# Fitting a nanobody to a BLUF domain

How do you grip a surface where acidic side chains sit beside greasy ones and exposed backbone? That was the problem on the blue-light sensor BLUF from Rhodobacterales, at a site spanning helices, strands and the end of the chain.

The target: MSELMTISYRSLARLREPSSQLQAILEESRQRNDELGVTGILLFDGTYFMQTIEGPVEATASVFARIVEDGRHDDVVPFGVAKIAKRAFPDWTMELIGPEVTADIVPDMEEFDFTDRRLRLVHKAVKKIAA

The starting nanobody: QVQLVESGGGLVQAGGSLRLSCAASGRTSSIKLMGWFRQAPGKEREFVAAIIWNGDRTYYADSVKGRFTISRDNAKNTVYLQMNSLKPEDTAVYYCAAMLAISSVSNEKEYQYWGQGTQVTVSS

Computed backbone of the complex, before any changes:
């Protein structure tokens, strides 16, 4: 069995047409992630993205490399990078959390404290509301 | 394969109160969020309130904050909209809607299932 890893990041969104572009991102992510065995969540507060992806080490790194080059955001700040024994979101090829809910969960997005503790609180909140 | 049925609409005097109900049936385990929208004659449908299915987080349009309260009864798969201090401008058909994701709560295009609507008329 391949080892698992997790990668999170925050980025600045560059969306001209947020509704349609978010839908495209979600559809593309779900298809790619399903093919590669990657799971995760995507949060968008209207200004910033925050995403967590998890899966086999090589697949997850490959997906992240594509994410970094995606023109629909910039200022990508990776954090929470680790090998993991167990997925946080094993059933989700990608779940989108929209702006009102993201702003409620992560009101500190712009000045986010990129600690493992703060990330775990975000993941806990997402799991509870998206379960 | 989710069915939503609104009830509780009617005629009420300005300043009065009304409670709407939305009963969900079918594959309700897929619902992540429930919302209320309204449409006055000749106007576009607009967001009123939303509640996350598995939690106490609620969201309101500015025009109803402080007057309307959305709530849920998990045992009954039912969402309520308590409408207080009603105004003539609240007159509309009120629609219940369900979202299978946690996307933009105010964007009607993100809601997959809709009820048939219930009329609320607020007289002066």
């Amino acid at each position: 069995m391949s080892e698992l890893m997790t990668i999170s990041y925050r980025s600045l969104a560059r969306l001209r047409e947020p509704s349609s572009q978010l839908q495209a991102i979600l559809e593309e992510s779900r298809q790619r992630n399903d093919e590669l065995g990657v799971t995760g969540i995507l949060l968008f507060d209207g200004t910033y993205f925050m995403q967590t992806i998890e899966g086999p080490v090589e697949a997850t790194a490959s997906v992240f490399a594509r994410i970094v080059e995606d023109g629909r955001h910039d200022d990508v700040v990776p954090f929470g990078v680790a090998k993991i024994a167990k997925r946080a979101f094993p059933d989700w090829t990608m779940e989108l959390i929209g702006p009102e809910v993201t702003a409620d969960i992560v009101p500190d997005m712009e000045e986010f404290d990129f600690t493992d503790r703060r990330l775990r609180l975000v993941h806990k909140a997402v799991k509870k509301i998206a379960a | 394969q989710v069915q939503l049925v609104e009830s509780g609409g009617g005629l009420v005097q300005a300043g009065g109160s009304l409670r709407l109900s939305c009963a969900a049936s079918g594959r309700t385990s897929s619902i992540k969020l429930m919302g209320w929208f309204r449409q006055a004659p000749g106007k576009e449908r607009e967001f009123v309130a939303a509640i996350i299915w598995n939690g106490d987080r609620t969201y309101y349009a500015d025009s109803v904050k402080g007057r309307f309260t959305i709530s849920r009864d998990n045992a009954k798969n039912t969402v309520y909209l308590q409408m207080n201090s009603l105004k003539p401008e609240d007159t509309a058909v009120y629609y219940c809607a369900a979202m299978l994701a946690i996307s933009s709560v105010s964007n009607e295009k993100e809601y997959q299932y809709w009820g048939q609507g219930t009329q609320v008329t607020v007289s002066s």

Numbering runs sequentially along each chain, without an antibody scheme. Nothing was measured: the structures were predicted, and each substitution's effect was inferred from a computed assessment of the interface.

## CDR3 and the target's Glu100

The first round put histidine in place of the nanobody's Ser106, which hydrogen-bonded to the target's Glu100. This was expected to hurt. No reliable bound arrangement emerged, so we can only guess that a ring fitted poorly where a small hydroxyl had served.

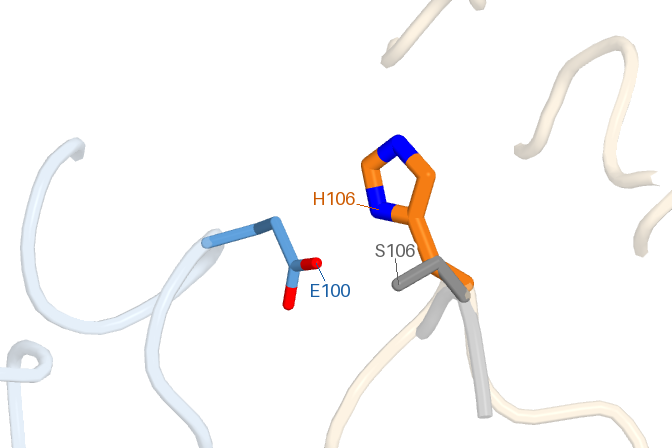
Histidine in place of Ser106 near the target's Glu100, with the old side chain gray, the new one orange and target residues blue. Here and below, any dashes link polar atoms that lie close in one sampled model; the text goes by what most predictions agree on, which may be fewer bonds.

Next came tyrosine in place of Ser104, another hydrogen-bond partner of the target's Glu100. The modelled interaction got stronger, and this became the working design. The ring lay against the target's Pro18, Leu22, Phe44 and Pro99, while the nanobody's Glu110 gained a hydrogen bond to the target's Ser19. Covering that nonpolar patch was probably worth more than the serine's bond.

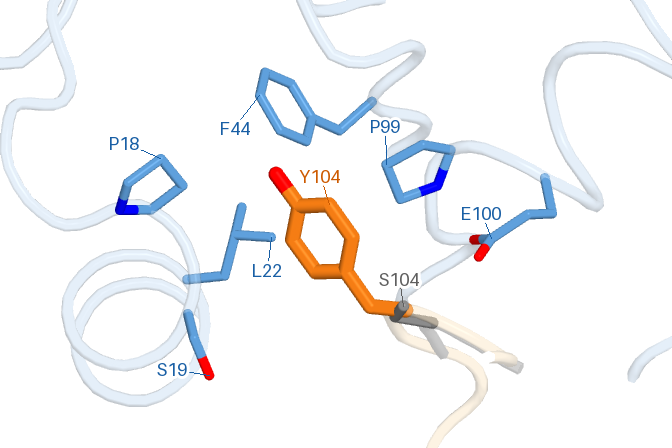
Tyrosine in place of Ser104, with the target's Pro18, Leu22, Phe44, Pro99 and Glu100.

Then we had arginine in place of Val105, which rested against the target's Glu100 and bonded to it through its backbone. Despite the complementary charge, this was predicted to diminish binding sharply. The model could not place the complex with confidence; perhaps the long side chain lacked room.

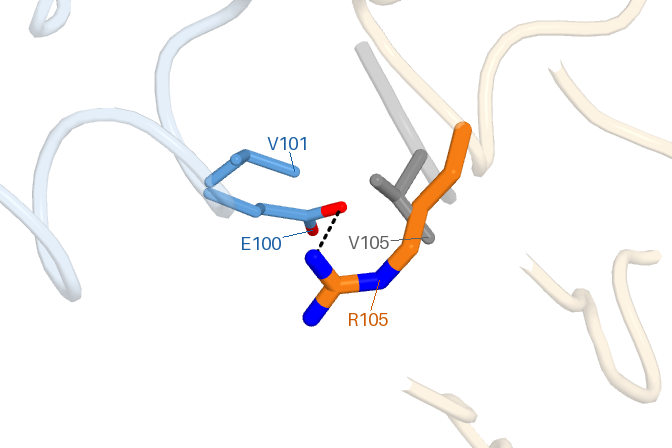
Arginine in place of Val105, with the target's Glu100 and Val101.

## The middle of the interface

Round four combined serine in place of Ile52, phenylalanine in place of Ile102 and isoleucine in place of Gln112. On the target, the first had touched Ile129, the second Ile97, Val101 and the Gly98 backbone, and the third had grazed Gln23. The trio was expected to hurt badly. Ser52 still met Ile129, Phe102 traded Val101 for Ile129 and Ala130, and Ile112 made no lasting contact. Backbone bonds to the target's Ala130 and Ala131 vanished as others formed nearby, suggesting a shifted fit that no single substitution could be blamed for.

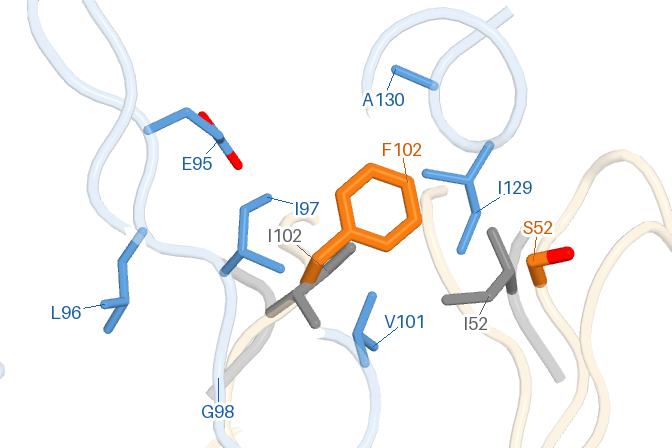
Phenylalanine in place of Ile102 and serine in place of Ile52, with the target's Ile97, Val101, Ile129 and Ala130.

Round five brought proline in place of Ile102, phenylalanine in place of Tyr104 and asparagine in place of Ser106. The originals had met the target around Ile97, the Leu22 patch and Glu100, respectively. The modelled interaction became much weaker. Pro102 kept the Gly98 bond but left Val101, Phe104 exchanged Pro18 for Leu96, and Asn106 scarcely reached Glu100. Any of these might have contributed.

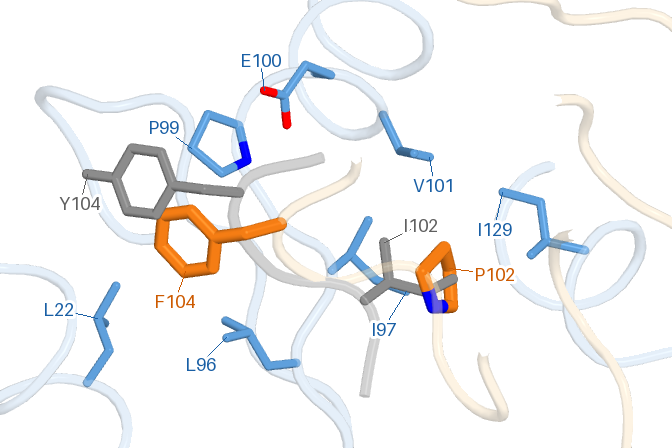
Phenylalanine in place of Tyr104 and proline in place of Ile102, with the target's Leu22, Leu96, Ile97 and Pro99.

In CDR2 came asparagine in place of Tyr59, which leaned on the target's Glu100, Val101 and Asp104 and hydrogen-bonded to that aspartate. This was predicted to be very harmful. Asparagine only brushed Glu100, apparently too short to supply either the ring's surface or its hydroxyl's reach.

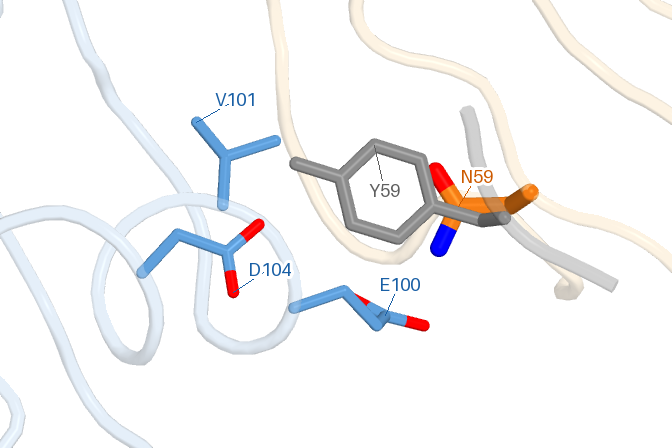
Asparagine in place of Tyr59, with the target's Glu100, Val101 and Asp104.

Round seven used phenylalanine in place of Ile102, isoleucine in place of Tyr104 and lysine in place of Val105. Those residues had covered the target's Ile97 and Val101, its Leu22 patch and its Glu100. A large drop in binding was predicted. With no trustworthy structure, the causes could not be separated.

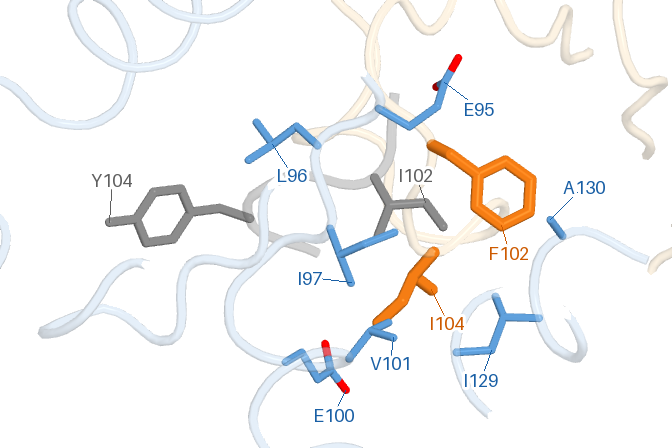
Phenylalanine in place of Ile102 and isoleucine in place of Tyr104, with the target's Leu96, Ile97, Glu100 and Val101.

## CDR3 from the target's Ser19 to Gly98

Round eight put aspartate in place of Glu110, the hydrogen-bond partner of the target's Ser19. This was expected to help, and it joined the working design. Aspartate made the same bond, so the contacts did not explain the gain, though a shorter side chain may cost less to hold still.

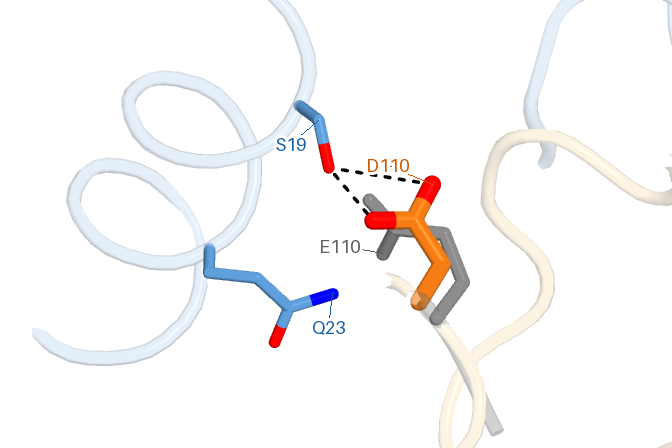
Aspartate in place of Glu110, with the target's Ser19 and Gln23.

What about glutamine in place of Ile102, which sat against the target's Ile97 and Val101 and paired backbones with Gly98? The modelled interaction weakened greatly. Glutamine kept both nonpolar neighbours and bonded to Gly98, but the backbone pairing was gone. A polar amide probably suited this greasy spot poorly.

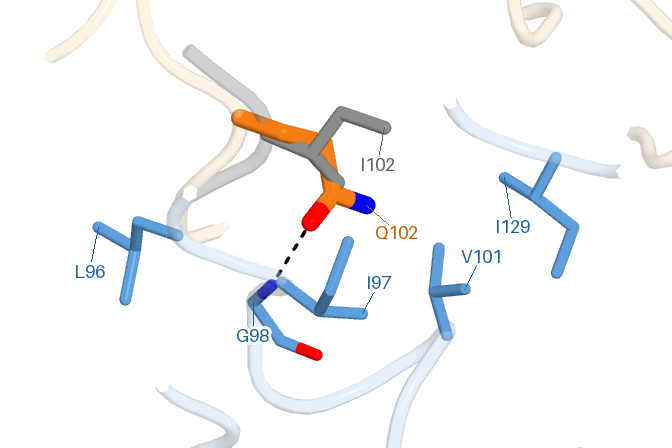
Glutamine in place of Ile102, with the target's Ile97, Gly98 and Val101.

Then came arginine in place of Tyr104, whose ring now touched the target's Pro18, Ser19, Leu22, Phe44 and Pro99. This was expected to hurt severely. Arginine kept both prolines and hydrogen-bonded to Ser19 but lost Leu22 and Phe44, suggesting again that nonpolar coverage mattered more here than a polar bond.

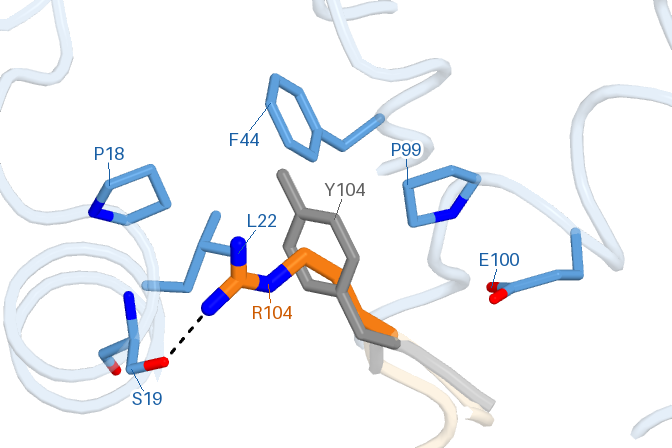
Arginine in place of Tyr104, with the target's Pro18, Ser19, Leu22, Phe44 and Pro99.

## The target's chain end and acidic helix

Round eleven placed methionine in place of Ile52, a neighbour of the target's Ile129. Predicted binding diminished. Methionine still touched Ile129, but the nanobody's Tyr59 no longer lay against the target's Asp104, nor its Tyr104 against Ser19. The longer side chain may have nudged the interface.

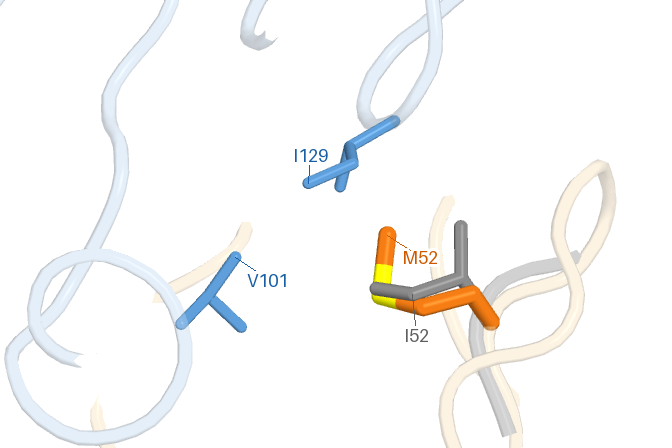
Methionine in place of Ile52, with the target's Val101 and Ile129.

Round twelve joined asparagine in place of Lys32, valine in place of Asn54 and phenylalanine in place of Ile102. The first two had hydrogen-bonded to the target's backbone at Ala130 and Ala131; the third had met Ile97, Gly98 and Val101. The set was predicted to be highly harmful. No dependable complex emerged, leaving each substitution's share unknown.

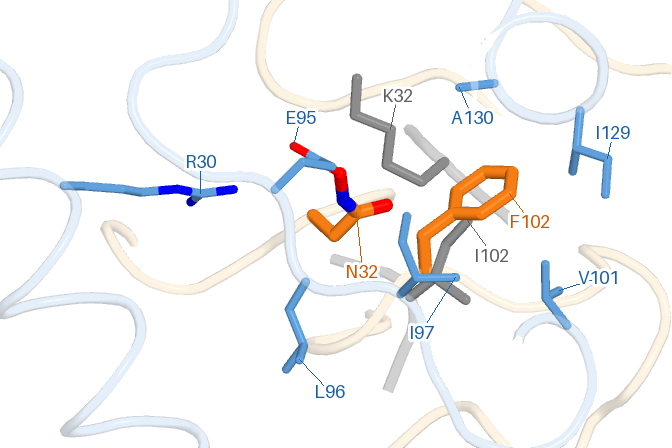
Phenylalanine in place of Ile102 and asparagine in place of Lys32, with the target's Ile97, Val101 and Ala130.

Arginine in place of Val105 returned, now with Asp110 present and the valine still against the target's Glu100. Once more the modelled interaction was far weaker. This time arginine formed a salt bridge with Glu100, but the nanobody's Tyr59 lost its contacts with Glu100 and Val101 and its bond to Asp104. The bridge seemingly came at the tyrosine's expense.

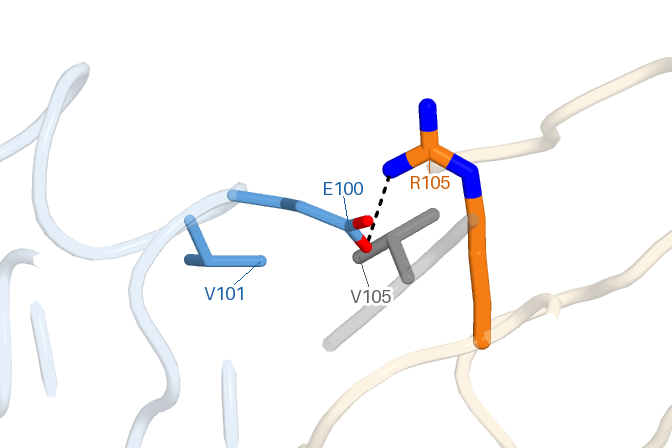
Arginine in place of Val105, beside the target's Glu100 and Val101.

Next was valine in place of Ile52, again beside the target's Ile129. This was predicted to be harmless but no better, so isoleucine stayed. Valine preserved the contact, suggesting that a compact, branched hydrocarbon sufficed.

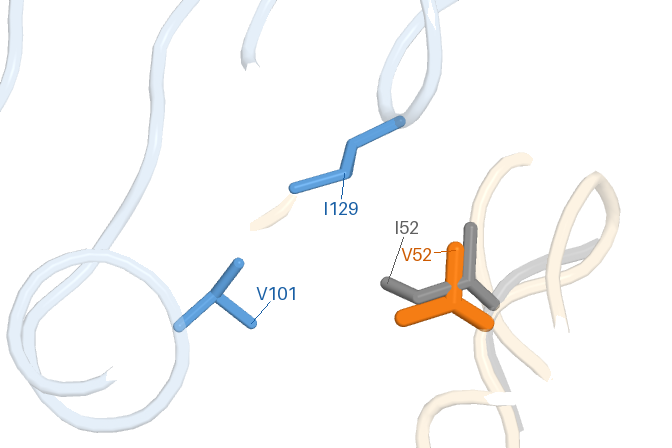
Valine in place of Ile52, with the target's Val101 and Ile129.

Round fifteen had asparagine in place of Ile52, valine in place of Arg57 and valine in place of Ile102. The first two had touched the target's Ile129, with arginine also salt-bridging Asp104, and the third lay by Ile97 and Val101. Together they were expected to hurt considerably. Asn52 and Val102 added bonds to the target's backbone at Ile129 and Leu96, while Val57 lost Asp104 and the nanobody's Tyr104 left Phe44. The extra bonds evidently did not compensate, though the culprit was unclear.

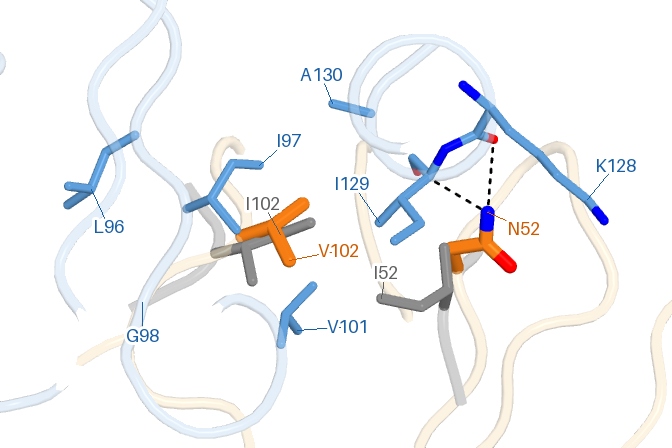
Valine in place of Ile102 and asparagine in place of Ile52, with the target's Leu96, Ile97, Gly98 and Ile129.

Round sixteen had methionine in place of Arg57, threonine in place of Ala101 and leucine in place of Asn107. Arginine had met the target's Asp104 and Ile129; the others only skimmed its Leu26 and Ser19, respectively. The combination was predicted to boost binding, and all three were kept. Met57 lay against Asp104 and Ile129 without a salt bridge, Thr101 settled against Leu26 and Leu96, and Leu107 remained peripheral. Added nonpolar contact may explain the gain, but no substitution was tested alone.

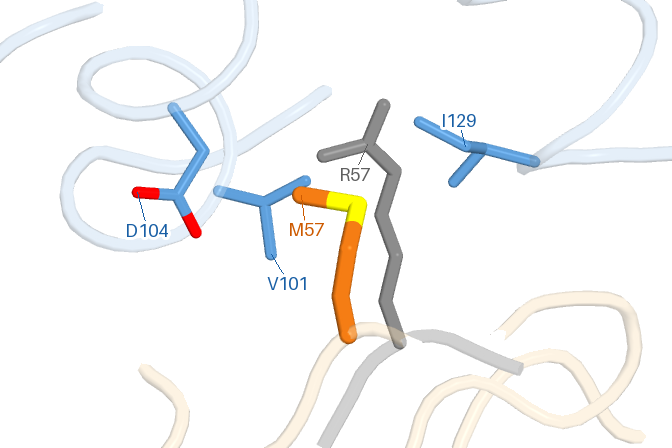
Methionine in place of Arg57, with the target's Val101, Asp104 and Ile129.

## The whole interface

That design was the best overall, carrying Met57, Thr101, Tyr104, Leu107 and Asp110. Its modelled interface was confident, and its predicted binding was far better than at the start.

The final nanobody: QVQLVESGGGLVQAGGSLRLSCAASGRTSSIKLMGWFRQAPGKEREFVAAIIWNGDMTYYADSVKGRFTISRDNAKNTVYLQMNSLKPEDTAVYYCAAMLTISYVSLEKDYQYWGQGTQVTVSS

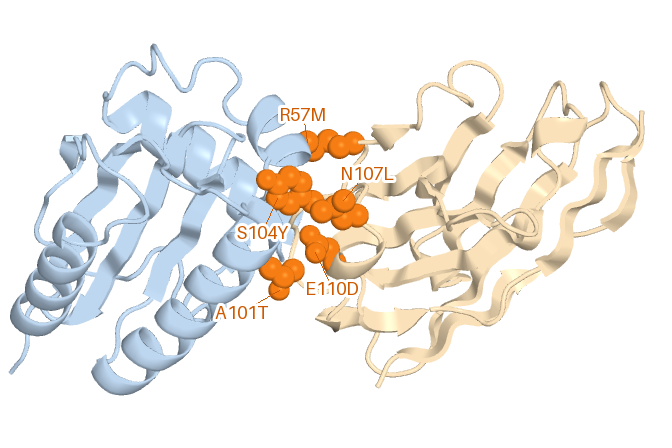
The final complex, with the target pale blue, the nanobody pale orange and side chains that differ from the start as orange spheres.

So what did this target want? The predictions favored tyrosine at nanobody position 104 over the target's Pro18, Leu22 and Pro99, tyrosine at 59 reaching the target's Asp104, and isoleucine at 102 against Ile97 and Val101, pairing backbones with Gly98. They favored isoleucine or valine at 52 beside the target's Ile129, small residues at 105 and 106 beside its Glu100, and aspartate at 110 near its Ser19. Met57, Thr101 and Leu107 were supported only as a group, while the nanobody's Lys32 and Asn54, at the target's chain end, were never varied alone.

The predictions argued against arginine at nanobody positions 104 and 105, glutamine at 102, asparagine at 59, methionine at 52 and histidine at 106. Even beside the target's acids, they favored a close fit over a new salt bridge.